The target is a PRC-barrel domain-containing protein from unclassified Candidatus Bathyarchaeota.

Target sequence, possibly a single domain: MVNVNTLLGKNVVGDDARLIGSVTGVEVELLPSWKITHLHVSLTEETTRELGYKKPFLGSVEVLIPISIVKAVGDLISLDKKTAELKDIVEPTKK

Starting minibinder sequence: SDEPLDEFFDVIEEELKSIGIFFKYSKKNRKEAIKEAKKNPFSPEAIVAQIKSSFAENGLELDIDESFSEKLYKALEKVYASQ

Modelled complex:
């Protein structure tokens, strides 16, 4: 079991072993009972370009990754999807 | 309108955001949560337990201290005091 405080900044890798980015937060849904739904992930420049996002003036692109595609949580977070498959799965945060 | 209960959810969101926990919900989901809260009023302990349980289901341990619970409880008191 991984402490949430150690989750922040943890690297996220796709099923293709590519570095996607790092965790910046956890998103929860109120109904029916405070469920974790997504990870907030700050993308690498490479992933940003591959997914077709524009690099922002400041900072990085942040996306929401559904918790349902997380394969494992340990020293890093591994997804059960390859980087290219993320285009249709993730969405940018509203910030 | 349930303005005080809206403020309670705003307080929860703000406190959780300070530790990296964000809410994603539609206005419909928030309205439904408010309706459910009116039927079964939240307690700070129950909210903390539900959040911890959800994190544990995903292999994550959430370390929330008593001061967080106190903030939730105080916000809840404001809701009931305004009724």
């Amino acid at each position: 079991m991984v402490n949430v405080n150690t989750l922040l900044g943890k690297n996220v890798v796709g099923d293709d072993a590519r570095l996607i980015g790092s965790v910046t937060g956890v998103e929860v849904e109120l109904l029916p009972s405070w469920k974790i739904t997504h990870l907030h992930v700050s993308l690498t420049e490479e992933t940003t370009r591959e997914l077709g996002y524009k690099k922002p003036f400041l900072g990085s692109v942040e996306v929401l990754i559904p918790i349902s595609i997380v394969k494992a949580v340990g020293d890093l977070i591994s997804l059960d999807k390859k980087t290219a498959e993320l285009k249709d799965i993730v969405e940018p945060t509203k910030k | 309108s349930d303005e005080p209960l809206d403020e309670f959810f705003d307080v929860i969101e703000e406190e959780l955001k300070s530790i990296g926990i964000f809410f994603k919900y539609s206005k419909k989901n928030r309205k439904e949560a408010i309706k459910e809260a009116k039927k079964n009023p939240f307690s700070p302990e129950a909210i903390v337990a539900q959040i911890k349980s959800s994190f544990a289901e995903n292999g994550l341990e959430l370390d929330i201290d008593e001061s967080f619970s106190e903030k939730l409880y105080k916000a809840l008191e404001k809701v009931y005091a305004s009724q």

All structures and effects on binding described here are a prediction model's plausible estimates, and none has been measured.

The mutant F22L+A33P+S54D is predicted to bind worse than the starting design. Originally, the binder's strand residue F22 rests against target G25 and H40 and forms backbone hydrogen bonds with target V26 and V28. Binder A33 meets target L30 and L31, while binder S54 hydrogen-bonds to the backbone of target I36. The mutant cannot be placed reliably, so its contacts are unknown. Proline could disturb helix 2, and aspartate cannot donate a hydrogen bond as serine does.

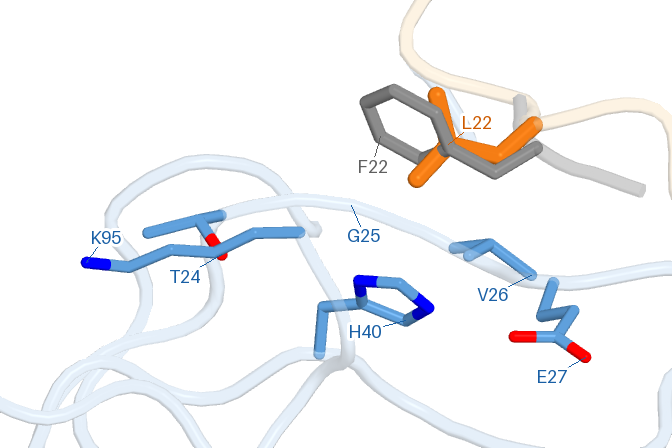
F22L near target G25, V26 and H40, with the old side chain in gray, the new one in orange and target residues in blue. Each close-up shows one of several predicted models, with close polar atoms joined by dashes; the description keeps to bonds found in a majority of the models.

F9Y+Q50M+E61D is predicted to bind about as well as the starting design, which is retained. Binder position 9 loses steady contact with target L30, as does position 50 with target W34. In the binder's loop, D61 keeps the contact with target M1 and the backbone hydrogen bonds to target V2 and V4. Those bonds do not involve the side chain, which may explain why a shorter acid is tolerated.

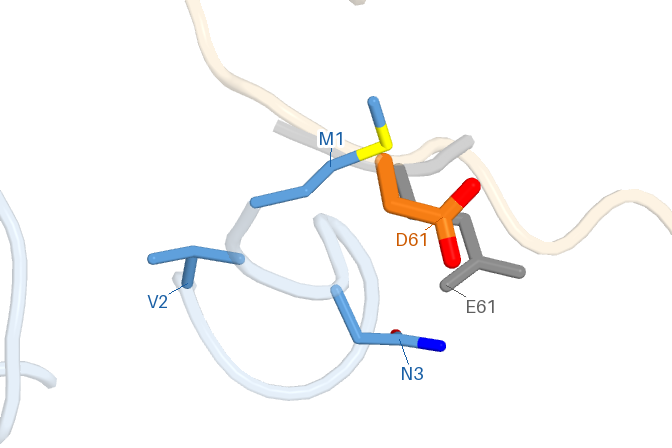
E61D beside target M1, V2 and N3.

I21F+Q50L comes out behind the starting design in the prediction. Before the edits, I21 in the binder's strand touches target V28, and Q50 in helix 3 touches target W34. No dependable arrangement emerges for the mutant. A phenyl ring may fit poorly where the strand-favoring isoleucine sat, but its effect cannot be separated from that of Q50L.

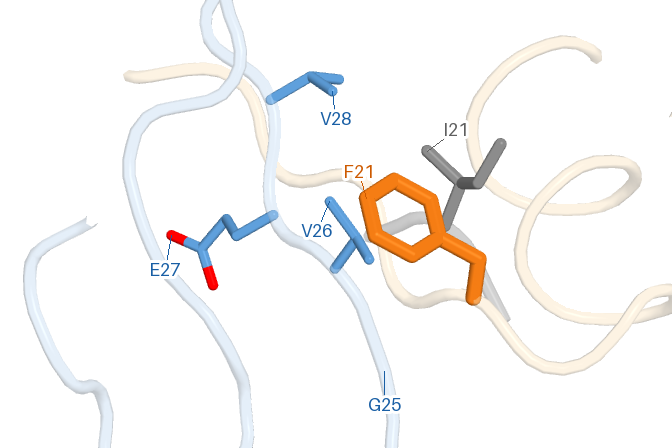
I21F near target V26 and V28, with the mutant laid onto the earlier design's pose.

The mutant F22L+Y25L+I47S is predicted to bind more weakly than the starting design. The original binder residues meet target G25 and H40 (F22), L30 (Y25) and W34 (I47). The mutant's placement is too uncertain to assign new contacts. Replacing aromatic rings with leucine and isoleucine with serine may remove too much nonpolar surface.

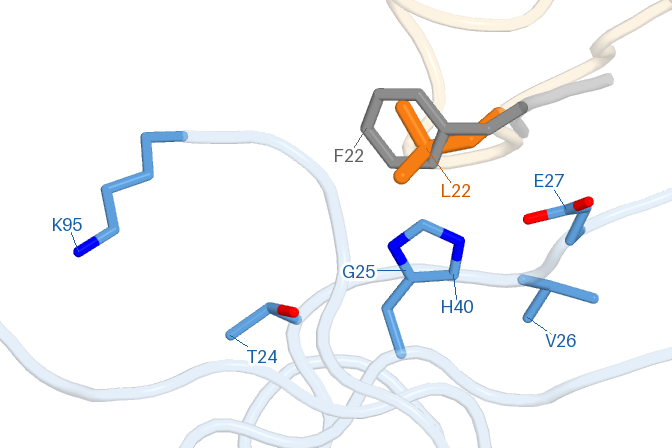
F22L with target T24, G25, V26 and H40.

I19R+E32R+N58Q is predicted to bind better and becomes the best design so far. In helix 3, binder N58 touched target I67, whereas Q58 lies against target K35 and I36 and hydrogen-bonds to the backbone of W34 and I36. Glutamine's extra methylene plausibly brings its amide within reach of that strand. Binder position 19 stays peripheral, and position 32 loses steady contact with target L31. Binder I21 also gains target V26. Q58 offers the clearest explanation, although no mutant isolates it.

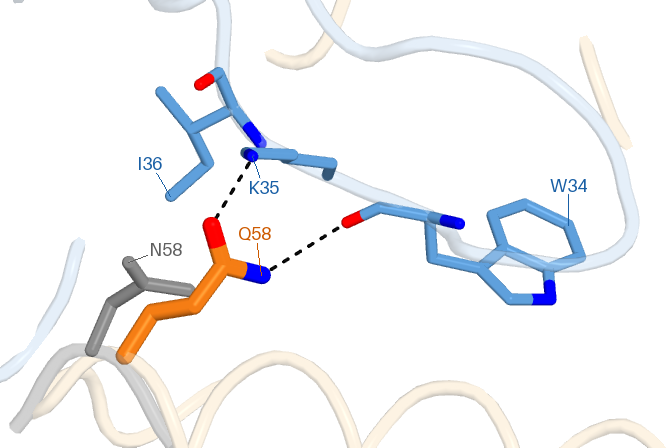
N58Q beside target W34, K35 and I36, with the old binder laid onto the new pose.

With I12V+L60F added, the design is predicted to bind more tightly, and both edits are carried forward. Binder loop residue L60 already sits among target V2, V4, L7 and I36. F60 keeps these neighbors and also reaches I67, suggesting that the ring fills this hydrophobic pocket more fully. In helix 1, the smaller V12 only grazes target W34, and binder Q58 loses its hydrogen bond to that residue. These losses are apparently affordable.

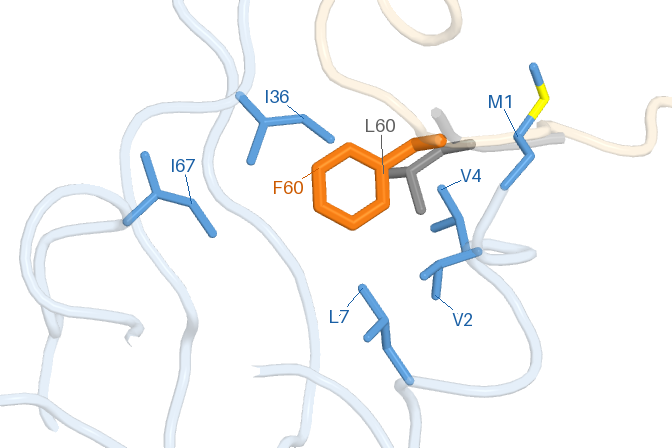
L60F among target V2, V4, L7, I36 and I67.

I21M+E61L+D63Q is predicted to bind worse than the best design so far and is dropped. Binder M21 leaves target V26 and V28 for V4, and binder L16 loses target W34. The loop changes little: L61 retains its backbone bonds to target V2 and V4, and Q63 hydrogen-bonds to target N3 as D63 did. The likelier cost is therefore at position 21, where flexible methionine may support the strand less well than isoleucine.

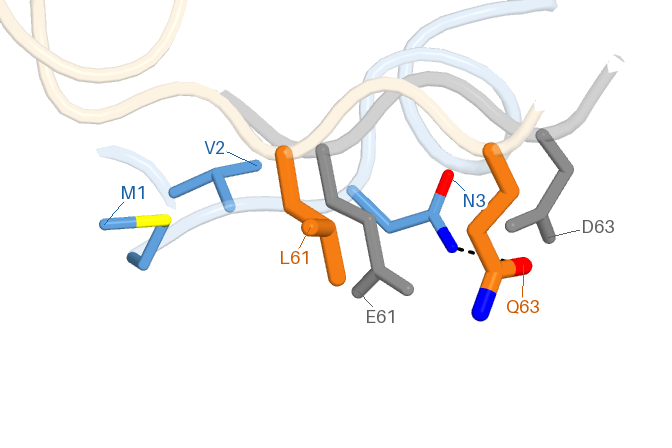
E61L+D63Q alongside target M1, V2 and N3.

For F22L+Q58L, the outcome is far weaker predicted binding, and neither edit is kept. Binder L22 loses the side-chain contacts with target G25 and H40 and the backbone bond to V28, keeping only the bond to V26. Binder L58 touches target I36 and I67 but has no amide to hydrogen-bond to the I36 backbone. Every mutant carrying F22L has fallen behind, which suggests that the flat ring suits the surface over target G25, although this edit never appears alone.

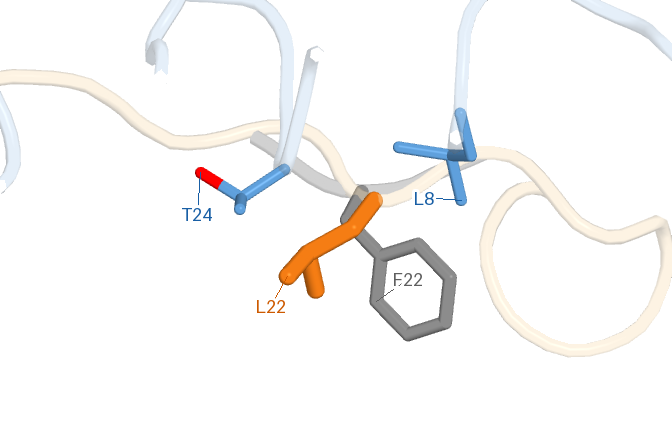
F22L near target L8 and T24, with the old binder laid onto the new pose.

The mutant I51V+F55L comes out behind in the prediction and is set aside. Both edits shrink side chains in the binder's helix 3. V51 still meets target W34, but where F55 spanned target V4, V28, W34 and I36, L55 reaches only I36. Leucine seems too small to bridge this hydrophobic patch.

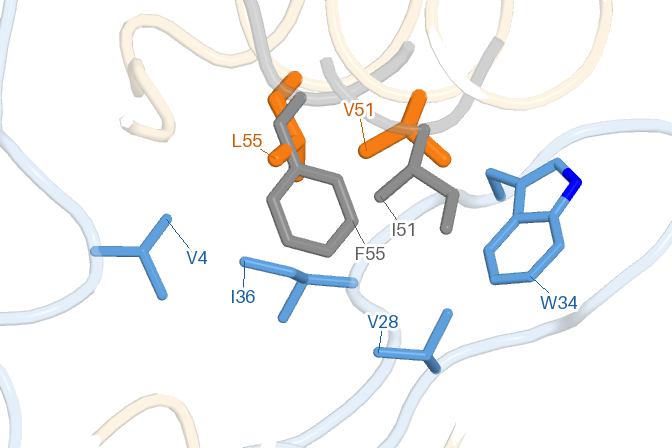
I51V+F55L with target V4, V28, W34 and I36.

L16I+I51L is predicted to bind more weakly, leaving the best design so far unchanged. Binder L51 preserves contact with target W34, while I16 in helix 1 loses it. Nearby, binder G20 loses its backbone bond to target V26, and binder I21 separates from target V26 and V28, despite new contacts for F9 and F22. Since the edits only swap isomers, side-chain shape probably matters, perhaps through how the helices support the strand.

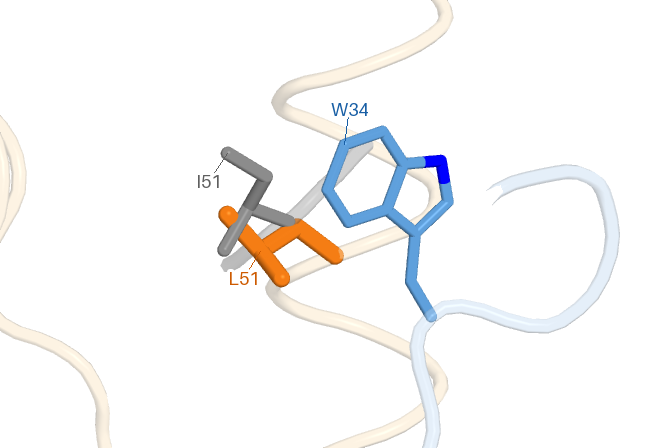
I51L next to target W34.

F23V+R32Y comes out ahead in the prediction and becomes the best design so far. In the binder's strand, F23 touched target V28 and W34, whereas V23 keeps only V28. In helix 2, R32 touched target L31, but Y32 has no consistent partner in this model. Binder K24 also loses a hydrogen bond to target E27. The contacts do not explain the gain, although valine's preference for strands might contribute.

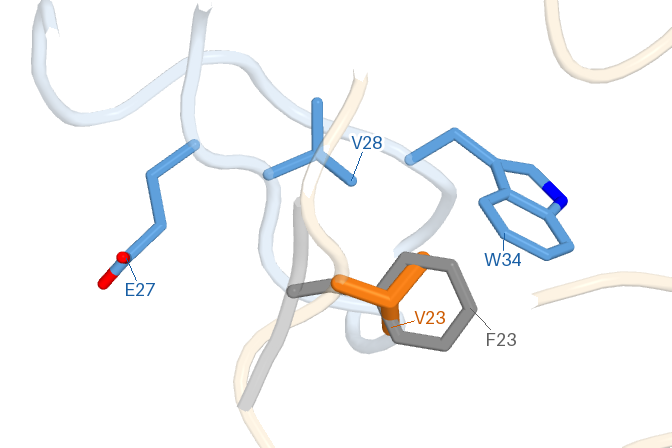
F23V near target E27, V28 and W34.

The mutant K24S+I51M is predicted to bind worse and is discarded. Binder K24, just past the strand, lies along target E27 and E29, where its positive charge suits the acidic surface. S24 keeps the backbone bond to target V28 and adds one to L30, but loses both glutamates. Binder M51 still touches target W34, while binder I21 loses target V26. Either the missing lysine or altered packing around position 51 could be responsible.

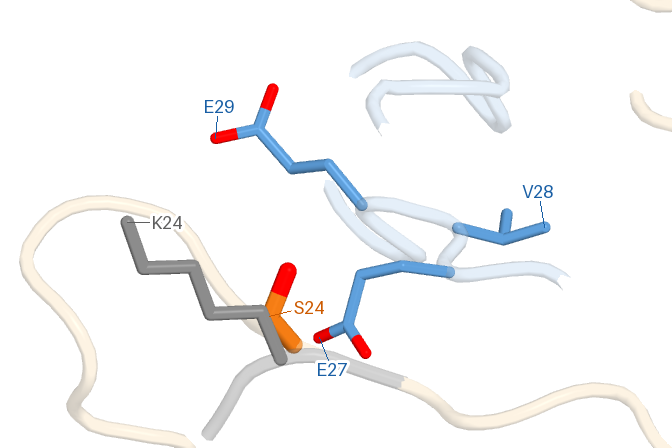
K24S beside target E27, V28 and E29.

I21K+K24R+E61D is predicted to bind far worse than the best design so far, which stands. Binder K21 abandons target V26 and V28 and merely brushes N5. The strand pairing shifts: binder G20 and F22 lose backbone bonds to target V26 and V28, respectively, while R24 bonds to both. R24 also trades target E27 and E29 for H40 and a salt bridge with target E62. Binder D61 keeps its contacts and was tolerated earlier, so a charge at hydrophobic position 21 is a likely cause, possibly compounded by K24R.

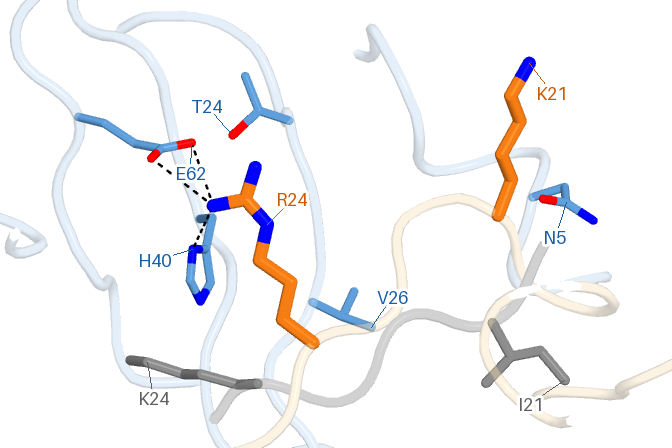
I21K+K24R with target N5, V26, H40 and E62, the old binder laid onto the new pose.

With I47L+F60Y, predicted binding is essentially unchanged, and the edits are not adopted. Binder position 47 remains at the fringe of target W34. Binder Y60 keeps target V2, V4, L7 and I36 but loses I67, while binder Q58 regains a hydrogen bond to the W34 backbone. The pocket appears to accept either aromatic ring, with no evident benefit from the hydroxyl.

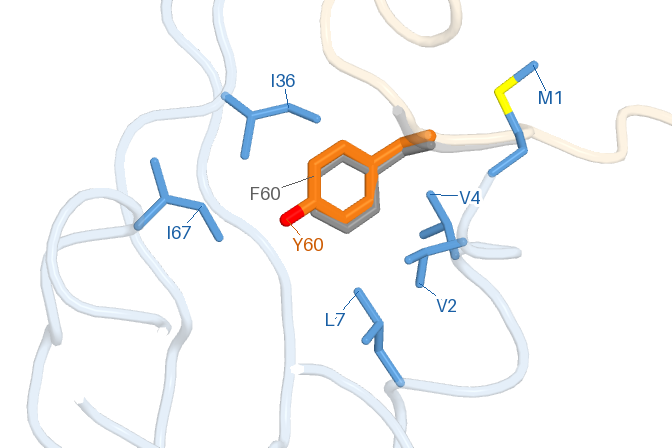
F60Y among target V2, V4, L7, I36 and I67.

L16I+G59Q falls far behind in the prediction and is not kept. Binder I16 still touches target W34, and Q59 preserves the backbone bond that G59 made to target V2, so the contacts do not account for the drop. Glycine may allow a loop conformation after helix 3 that strains other residues. L16I also appeared in an earlier weaker mutant, however, and could share the responsibility.

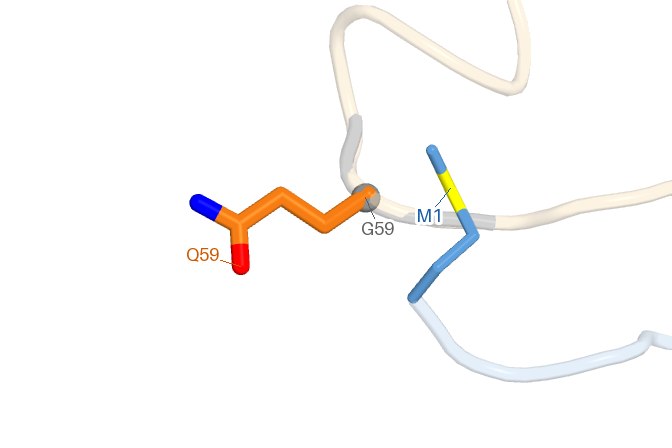
G59Q near target M1.

The mutant P44A+I47V is predicted to bind better and becomes the best design so far. Both positions lie in the binder's helix 3. Neither P44 nor A44 holds a steady target contact, and V47 gives up the faint contact that I47 made with target W34. With no new contact to explain it, the benefit may arise within the binder, through helix geometry or core packing.

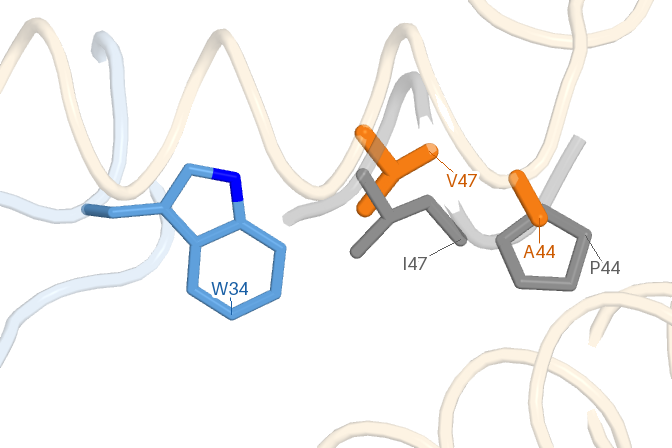
P44A+I47V with target W34.

N29L+Y32R is predicted to bind more weakly, and both edits are dropped. In the best design so far, helix 2 residues N29 and Y32 both touch target L31, and their replacements do too. Farther away, binder F55 loses target W34. The local contacts offer little explanation, though tyrosine may cover the target leucine better than arginine does, consistent with the earlier gain that included R32Y.

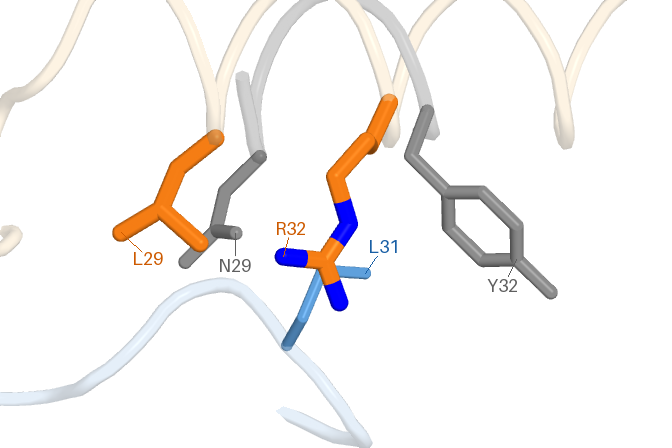
N29L+Y32R beside target L31.

The best design overall carries I12V+I19R+F23V+E32Y+P44A+I47V+N58Q+L60F. It is predicted to bind far better than the starting design, with a confidently modelled interface.

Final sequence: SDEPLDEFFDVVEEELKSRGIFVKYSKKNRKYAIKEAKKNPFSAEAVVAQIKSSFAEQGFELDIDESFSEKLYKALEKVYASQ

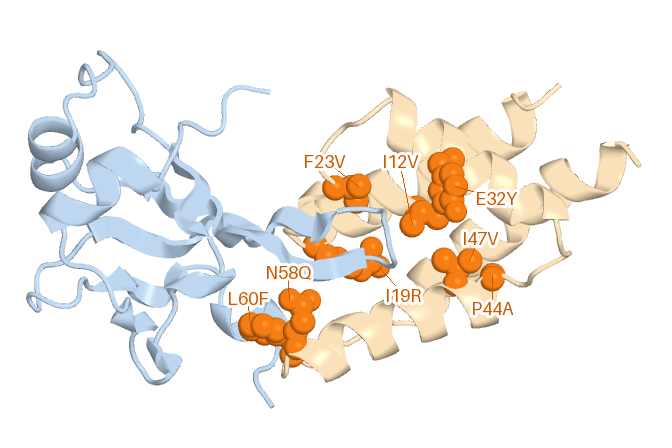
The final complex, with the target in pale blue, the binder in pale orange and side chains that differ from the start as orange spheres.

For this target, the predictions favor backbone pairing at two sites with hydrophobic packing between them, although combined edits leave individual contributions uncertain. Binder G20, F22 and K24 pair with target V26 and V28. This stretch does best with isoleucine at 21, a phenyl ring at 22 over target G25 and H40, valine at 23, and lysine at 24, which forms a salt bridge with target E29 in the final model. At the second site, binder G59 and E61 pair with target V2 and V4, and D63 hydrogen-bonds to target N3. Glycine is favored at 59, while 61 accepts either acid.

Between these sites, the models favor F55 across target V4, V28, W34 and I36, and an aromatic residue at 60 in the pocket lined by target V2, V4, L7 and I36. Binder F9, V12, L16 and I51 surround target W34 with nonpolar side chains, and Y32 covers target L31. Binder Q50, S54 and Q58 supply polar groups that hydrogen-bond along the target's S33 to I36 stretch.

The predictions argue against charge or added bulk at binder position 21, leucine at 22, 55 or 58, and replacing G59 or K24. Even conservative swaps at L16 and I51 appear only in mutants predicted to bind more weakly, so the shape of these side chains is worth preserving along with their hydrophobicity.